Biochemist: The target is a branched-chain amino acid aminotransferase from Planococcaceae: MTTHFEVYSKETDELLHSFTQQDLSKAMSYFNDHLDHYLYVSKPEYQDFRIEGFVLETDDIFRFYNVLIGIYIPKSKMEIVKNEIDSIWNNPDFRYAFTYDANEGVAELNLPLNYLQGFDPTSSIETTIAFVESILKKFASSF

The starting nanobody, numbered sequentially along its chain, is: QVQLQESGGGLVQPGGSLRLSCAASGTSFRIHSMGWYRQAPGKERELVASISPIGETIYAESVEGRFTISRDNVKNTLYLQMNSLKPEDTAMYYCRDEFRGSWGQGTQVTVSS

Backbone model:
């Protein structure tokens, strides 16, 4: 019911701490210095996007900035999401990971931000969150 | 919880081939990077190859051109095709979930004449 910016251990999923406003103003390179952590972002208004929240992290092997999202939509509506992402996807050789979990009724998305038109890897965490939210809003406008 | 089980190891002559498999169970295999690592006696565990959820790969210099990592997201299985095997490839080979840092139990590969 409130806005959360929570840092977790990738290994254990234990809550470590929450970001302050000062933390949100840091550059995305913060995640390169904390490869064993992920940030979970959740806000009350995300229900309108059919999500609870999303994960930001750096892949410690490939060093992309990834967004991990569960989207509560029917499998048939996954094409809406694909069409929106494809319109800004910059990698013709590889596709983002997008699969459906029938047991949970959730579409699971791993989206490497580095391949999205409009992403600036030198921007702040706060600016990157706003960029992700703009993409989620586009999905939701068509649900 | 991700559970990882390797198979396909064995004894092979130099120049031979083996194919390792890693069966994964868990809801996250399809969206995690996955890797093969190896540990020879008296050595530190080292990366052999990794593959991202989108299919991008990296290889240790010592195996590039000889080994191929792949994944089957339908079967939740990670593979390592090992060709032109050398005695220095002898090691215990481990599958790893790169997001969690979790490991399989390993499969022994021995390259000996």
């Amino acid at each position: 019911m409130t806005t959360h910016f929570e840092v977790y251990s990738k290994e254990t999923d234990e809550l470590l701490h929450s970001f302050t406003q000062q933390d949100l103003s840091k550059a995305m390179s913060y995640f390169n210095d904390h490869l064993d952590h992920y940030l979970y972002v959740s806000k009350p208004e995300y229900q309108d996007f059919r999500i609870e929240g999303f994960v930001l992290e750096t892949d410690d092997i490939f060093r992309f900035y990834n967004v991990l999202i569960g989207i509560y939509i029917p499998k048939s509506k996954m094409e809406i999401v694909k069409n929106e992402i494809d319109s800004i996807w910059n990698n013709p050789d590889f596709r983002y990971a997008f699969t459906y979990d029938a047991n949970e009724g959730v579409a699971e998305l791993n989206l490497p931000l580095n391949y999205l038109q409009g992403f600036d890897p030198t921007s702040s965490i706060e600016t990157t969150i706003a960029f992700v939210e703009s993409i989620l809003k586009k999905f939701a406008s068509s649900f | 919880q991700v559970q990882l089980q390797e198979s396909g190891g064995g004894l092979v002559q130099p120049g031979g081939s083996l194919r390792l498999s890693c069966a994964a169970s868990g809801t996250s295999f399809r969206i995690h990077s996955m890797g093969w690592y190896r540990q020879a006696p008296g050595k530190e565990r080292e990366l052999v190859a990794s593959i991202s959820p989108i299919g991008e790969t990296i290889y240790a210099e010592s195996v590039e051109g000889r080994f191929t990592i792949s994944r089957d997201n339908v079967k939740n299985t990670l593979y390592l095709q090992m060709n032109s095997l050398k005695p220095e490839d002898t090691a215990m080979y481990y599958c790893r979930d790169e997001f969690r840092g979790s490991w399989g139990q390993g499969t022994q590969v021995t390259v000996s004449s």

Structural biologist: Structures and outcomes here are all computed, so read any effect on binding as a prediction.

Biochemist: What happens with G to R at position 55 in the binder's CDR2, where glycine only grazes target F94?

Structural biologist: The swap is predicted to diminish binding, so the starting design stays as the template. The arginine cannot be placed reliably, leaving no contacts to explain the loss.

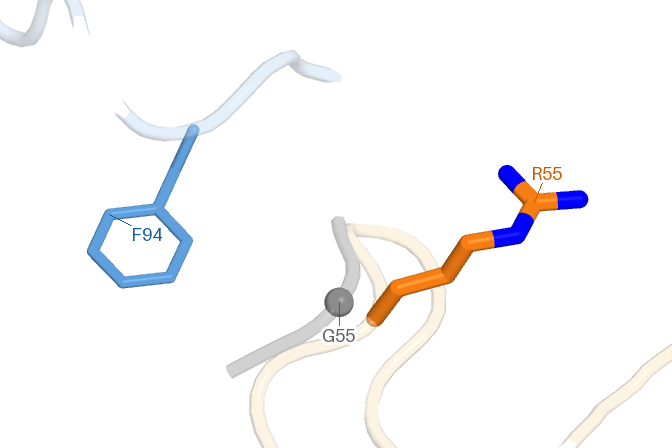
G to R at position 55 beside target F94, with the old side chain gray, the new one orange and target residues blue. The close-ups each come from a single predicted structure, whose polar contacts are dashed; the discussion ignores those that don't recur across predictions.

Biochemist: And G to R at position 101 in CDR3? That glycine has no consistent contact with the target.

Structural biologist: A large predicted gain, and this design becomes the template. The arginine lies against target E11 and D36 and forms a salt bridge with D60. A long, positive side chain probably suits this acidic patch.

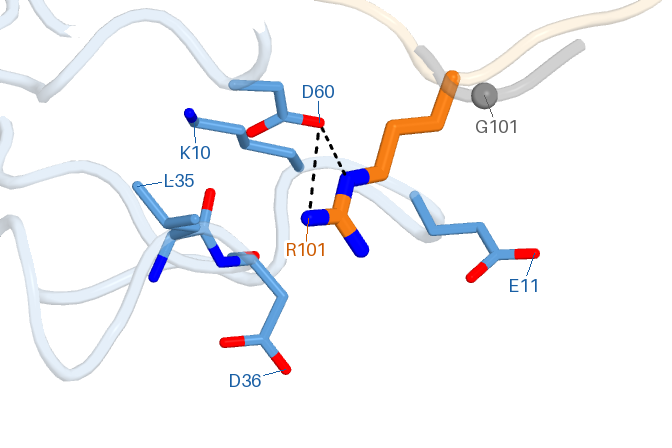
G to R at position 101, with target E11, D36 and D60.

Biochemist: What about I to G at position 54 in CDR2, where isoleucine rests against target F94, R95, Y96 and Y115?

Structural biologist: That is predicted to boost binding greatly, and it joins the template. The glycine's backbone hydrogen-bonds to the backbone of target R95. Removing the side chain may let the main chains approach, outweighing the lost packing.

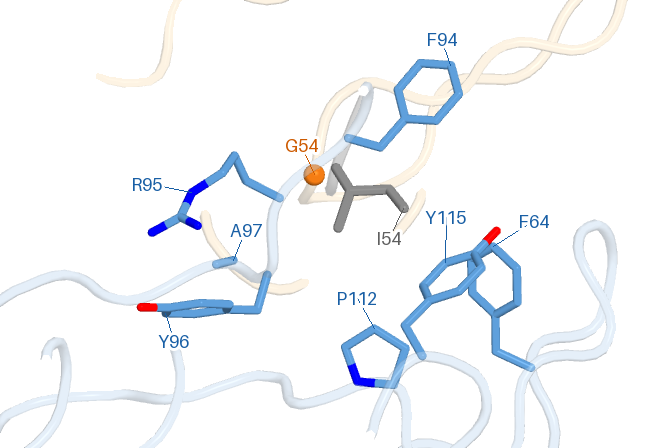
I to G at position 54, with target F94, R95, Y96 and Y115.

Biochemist: In CDR1, take R to S at position 30 with I to L at position 31. The arginine touches target T99; the isoleucine meets L68, E108 and N110, with a backbone hydrogen bond to N110.

Structural biologist: The pair is superior by the score, and both carry forward. Binder S30 hydrogen-bonds to target T99, while binder L31 trades L68 for L109 and retains the rest. Binder S28 loses a hydrogen bond to target E108. The loop may fit this sheet better, but neither swap can be credited alone.

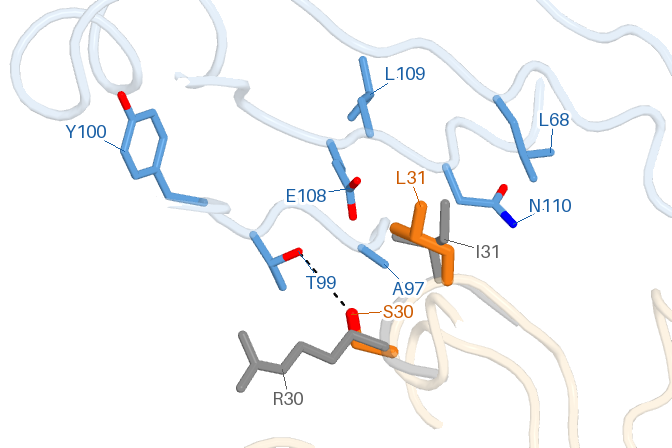
R to S at position 30 and I to L at position 31, with target T99, E108, L109 and N110.

Biochemist: How does G to A at position 55 fare, given glycine's faint contact with target F94?

Structural biologist: Predicted binding is about the same, and the template stands. Alanine also just brushes F94, so its methyl group seems to add little.

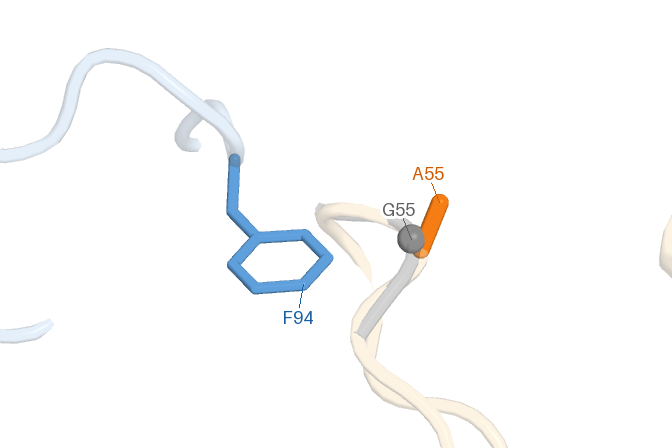
G to A at position 55, with target F94.

Biochemist: Consider R to H at position 100 with R to K at position 101, both in CDR3. The first arginine forms a salt bridge with target D13; the second bridges to D60 and touches D36.

Structural biologist: The score hardly moves, so neither is kept. Histidine exchanges its bridge for a hydrogen bond to the backbone of target K10. Lysine retains D36 and D60 but sits near the like-charged K10. Binder P53 gains contact with target N110, and binder R96 loses its bridge to D60. These changes may offset one another.

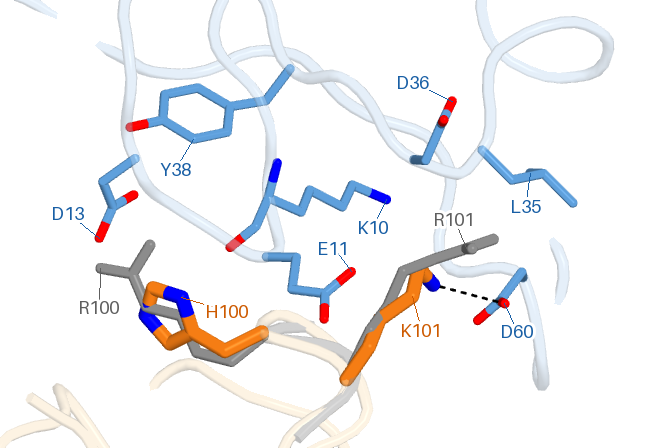
R to H at position 100 and R to K at position 101, with target K10, D13, D36 and D60.

Biochemist: And P to T at position 53 in CDR2? Proline lightly touches target A97 and N110.

Structural biologist: It is expected to hurt and is dropped. Threonine settles against A97, while binder L31 gains target T99 but loses packing against N110. Proline's rigid ring may help position the neighboring loops.

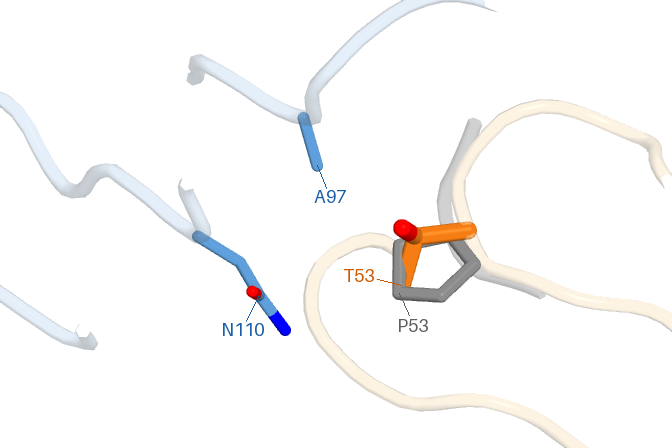
P to T at position 53, with target A97 and N110.

Biochemist: What of S to T at position 33 in CDR1, where serine hydrogen-bonds to target D59 and touches F62?

Structural biologist: There is no clear predicted change, so serine stays. Threonine preserves both interactions and adds target I61, perhaps balanced by binder R96 losing its bridge to D60.

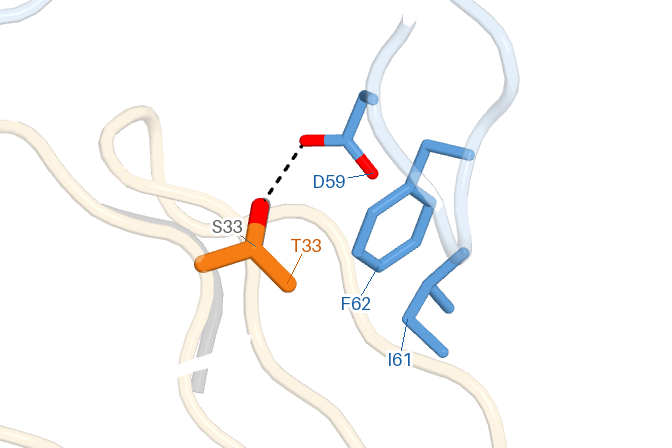
S to T at position 33, with target D59, I61 and F62.

Biochemist: Take G to L at position 55, again replacing the glycine that skims target F94.

Structural biologist: It scores level with the template and is not adopted. Even leucine scarcely reaches F94, suggesting that bulk here is tolerated but finds nothing to grip.

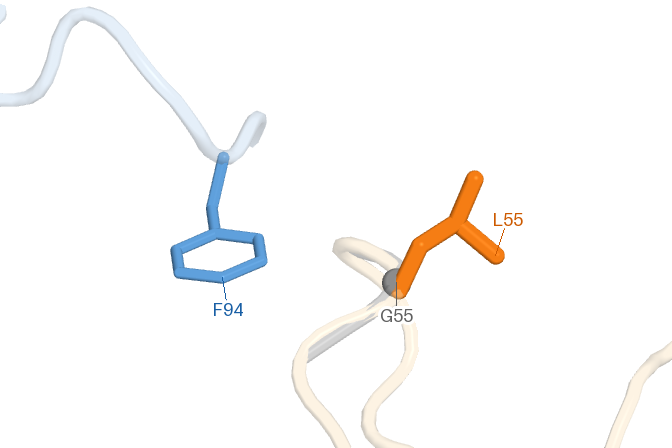
G to L at position 55, with target F94.

Biochemist: What about F to Y at position 99 in CDR3? The ring lies against target K10, Y38 and E57.

Structural biologist: The prediction is neutral, and phenylalanine remains. Tyrosine keeps K10 and E57 and exchanges Y38 for L68, apparently an even trade.

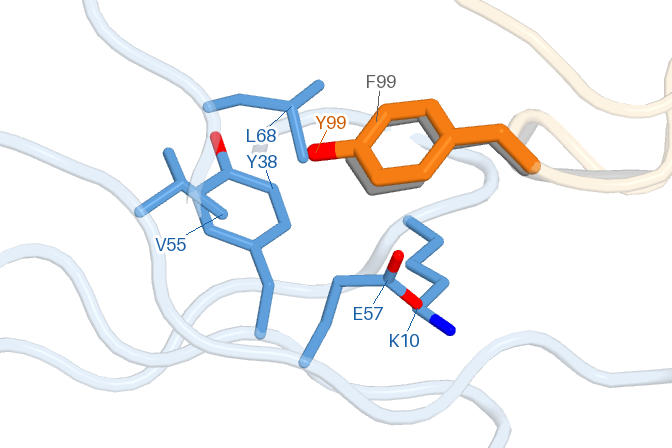
F to Y at position 99, with target K10, Y38, E57 and L68.

Biochemist: And E to Y at position 98 in CDR3, where glutamate touches target I61 and sits near the like-charged D60?

Structural biologist: Neither gain nor loss is predicted, so the template holds. Tyrosine contacts both residues, and binder R101 gains target K10. Relief from repulsion may be canceled by the loss of binder R96's bridge to D60.

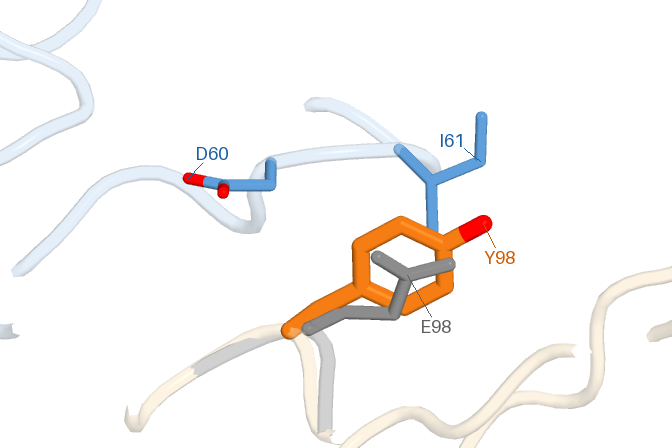
E to Y at position 98, with target D60 and I61.

Biochemist: How about F to K at position 99, replacing the ring that meets target K10, Y38 and E57?

Structural biologist: Expected binding is essentially unchanged, and the swap is left out. Lysine gives up K10 and Y38 but forms a salt bridge with E57, so charge pairing can apparently substitute for aromatic packing.

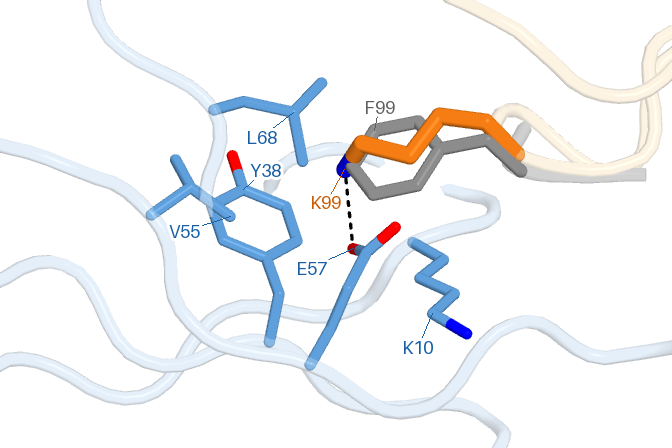
F to K at position 99, with target K10, Y38 and E57.

Biochemist: Consider E to D at position 56 in CDR2. Glutamate rests on target F62, F64 and F94 and hydrogen-bonds to Y115.

Structural biologist: The score is similar, so glutamate stays. The shorter aspartate loses F64 and Y115, and binder R100 loses its bridge to target D13. CDR1 may compensate: binder S30 packs against target T99 and hydrogen-bonds to E108, while binder L31 reaches target L68.

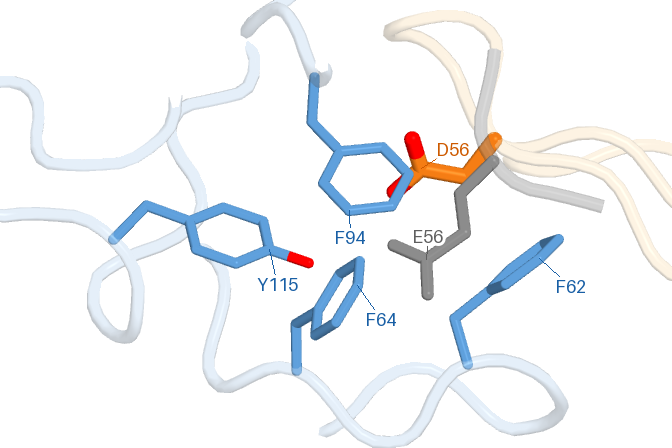
E to D at position 56, with target F62, F64, F94 and Y115.

Biochemist: What about S to N at position 30 with R to L at position 101? Serine hydrogen-bonds to target T99; arginine touches D36 and bridges to D60.

Structural biologist: Together they are predicted to destabilize the complex, and neither is retained. Asparagine touches T99 without the hydrogen bond, and leucine meets target K10 and D36 but cannot form a salt bridge. Either missing interaction could be responsible.

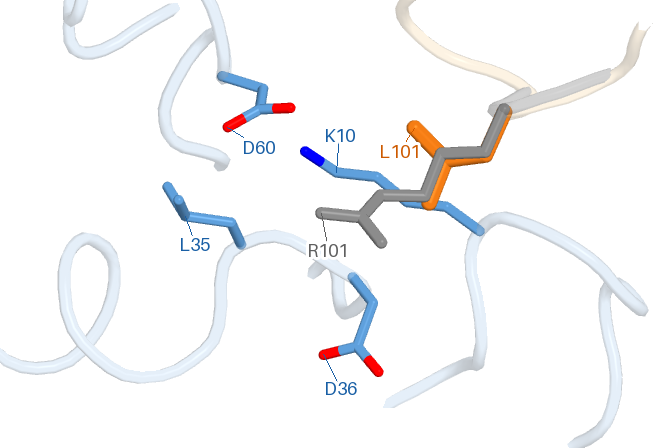
R to L at position 101, with target K10, D36 and D60.

Biochemist: And L to Y at position 31? Leucine nestles against target E108, L109 and N110, with its backbone hydrogen-bonded to N110.

Structural biologist: That brings a large predicted loss, so leucine stays. Tyrosine keeps the hydrogen bond and E108 and reaches target L68, but stops packing against L109 and N110; binder P53 now meets N110. The ring is probably too bulky to sit as leucine does.

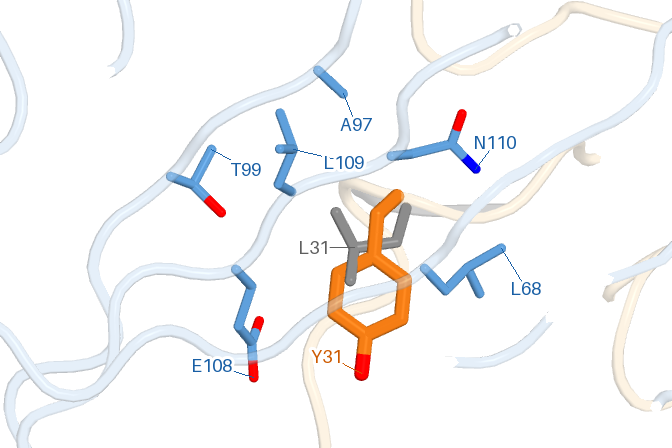
L to Y at position 31, with target L68, E108, L109 and N110.

Biochemist: What does R to K at position 101 do alone, given arginine's contact with target D36 and bridge to D60?

Structural biologist: It is comparable by the score, leaving the template unchanged. Lysine bridges to D60 and touches target E11 and the like-charged K10. Binder P53 gains target N110, while binder R96 loses its D60 bridge. Positive charge seems to matter more than which residue supplies it.

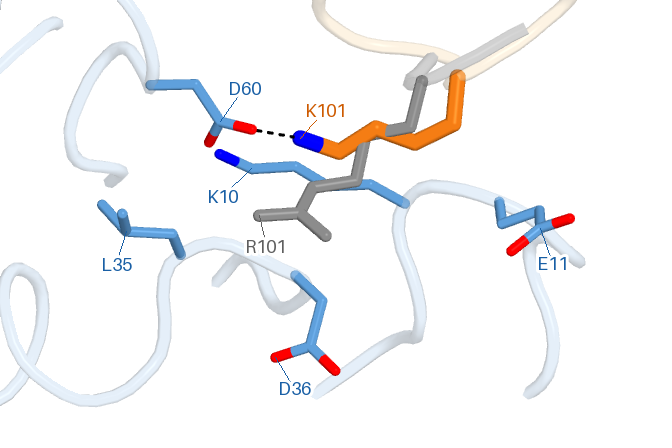
R to K at position 101, with target K10, E11, D36 and D60.

Biochemist: Take G to D at position 54, where glycine makes the backbone hydrogen bond with target R95.

Structural biologist: It is expected to hurt badly, and glycine remains. Aspartate touches target F94, but the backbone bond disappears, as does binder R96's bridge to target D60. Like isoleucine, it probably keeps the main chains apart.

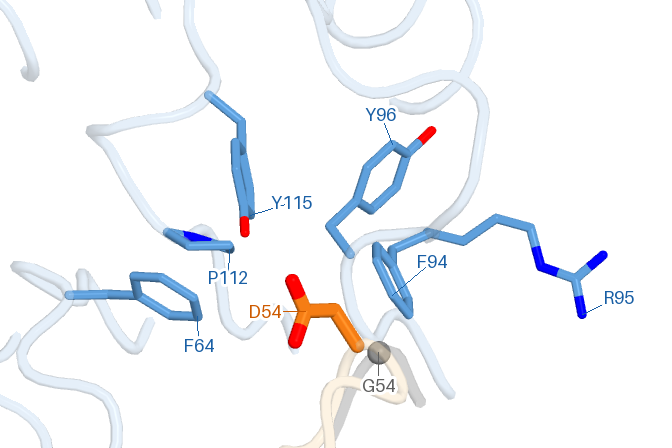
G to D at position 54, with target F94 and R95.

Biochemist: And I to L at position 58 in CDR2, where isoleucine leans on target I61 and F62?

Structural biologist: Predicted binding holds steady, so isoleucine is kept. Leucine touches only F62, suggesting that the I61 contact contributes little here.

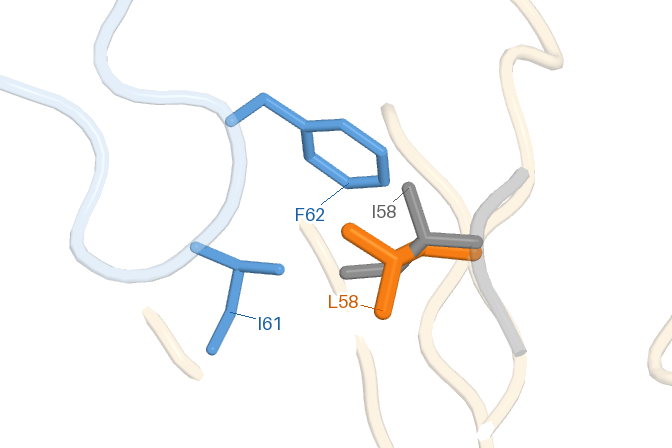
I to L at position 58, with target I61 and F62.

Biochemist: Which design is best overall?

Structural biologist: The one with R to S at position 30, I to L at position 31, I to G at position 54 and G to R at position 101. It is far superior to the start by the score, with a confidently modeled interface: QVQLQESGGGLVQPGGSLRLSCAASGTSFSLHSMGWYRQAPGKERELVASISPGGETIYAESVEGRFTISRDNVKNTLYLQMNSLKPEDTAMYYCRDEFRRSWGQGTQVTVSS

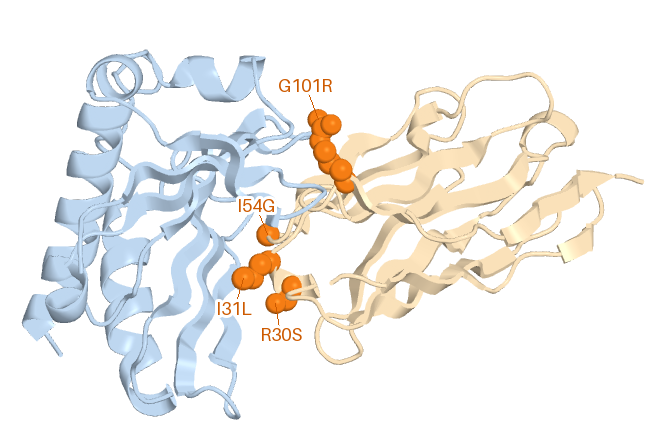
The whole final complex, target pale blue and binder pale orange, with side chains that differ from the start as orange spheres.

Biochemist: So what does this target want from a binder?

Structural biologist: The predictions favor a positive side chain at binder position 101 for target D60, and glycine at 54 for backbone pairing with target R95. They also favor serine at 30 and leucine at 31, as a pair, against the target's T99 and E108 to N110, with proline retained at binder position 53.

Around target F62, the modeled interface accepts a small hydroxyl-bearing residue at binder position 33, either acid at 56 and a branched hydrophobe at 58. Position 99 takes an aromatic ring or lysine against target E57, and 55 and 98 tolerate change without predicted benefit.

The predictions argue against isoleucine or aspartate at 54, tyrosine at 31, threonine at 53, arginine at 55, and asparagine at 30 combined with leucine at 101.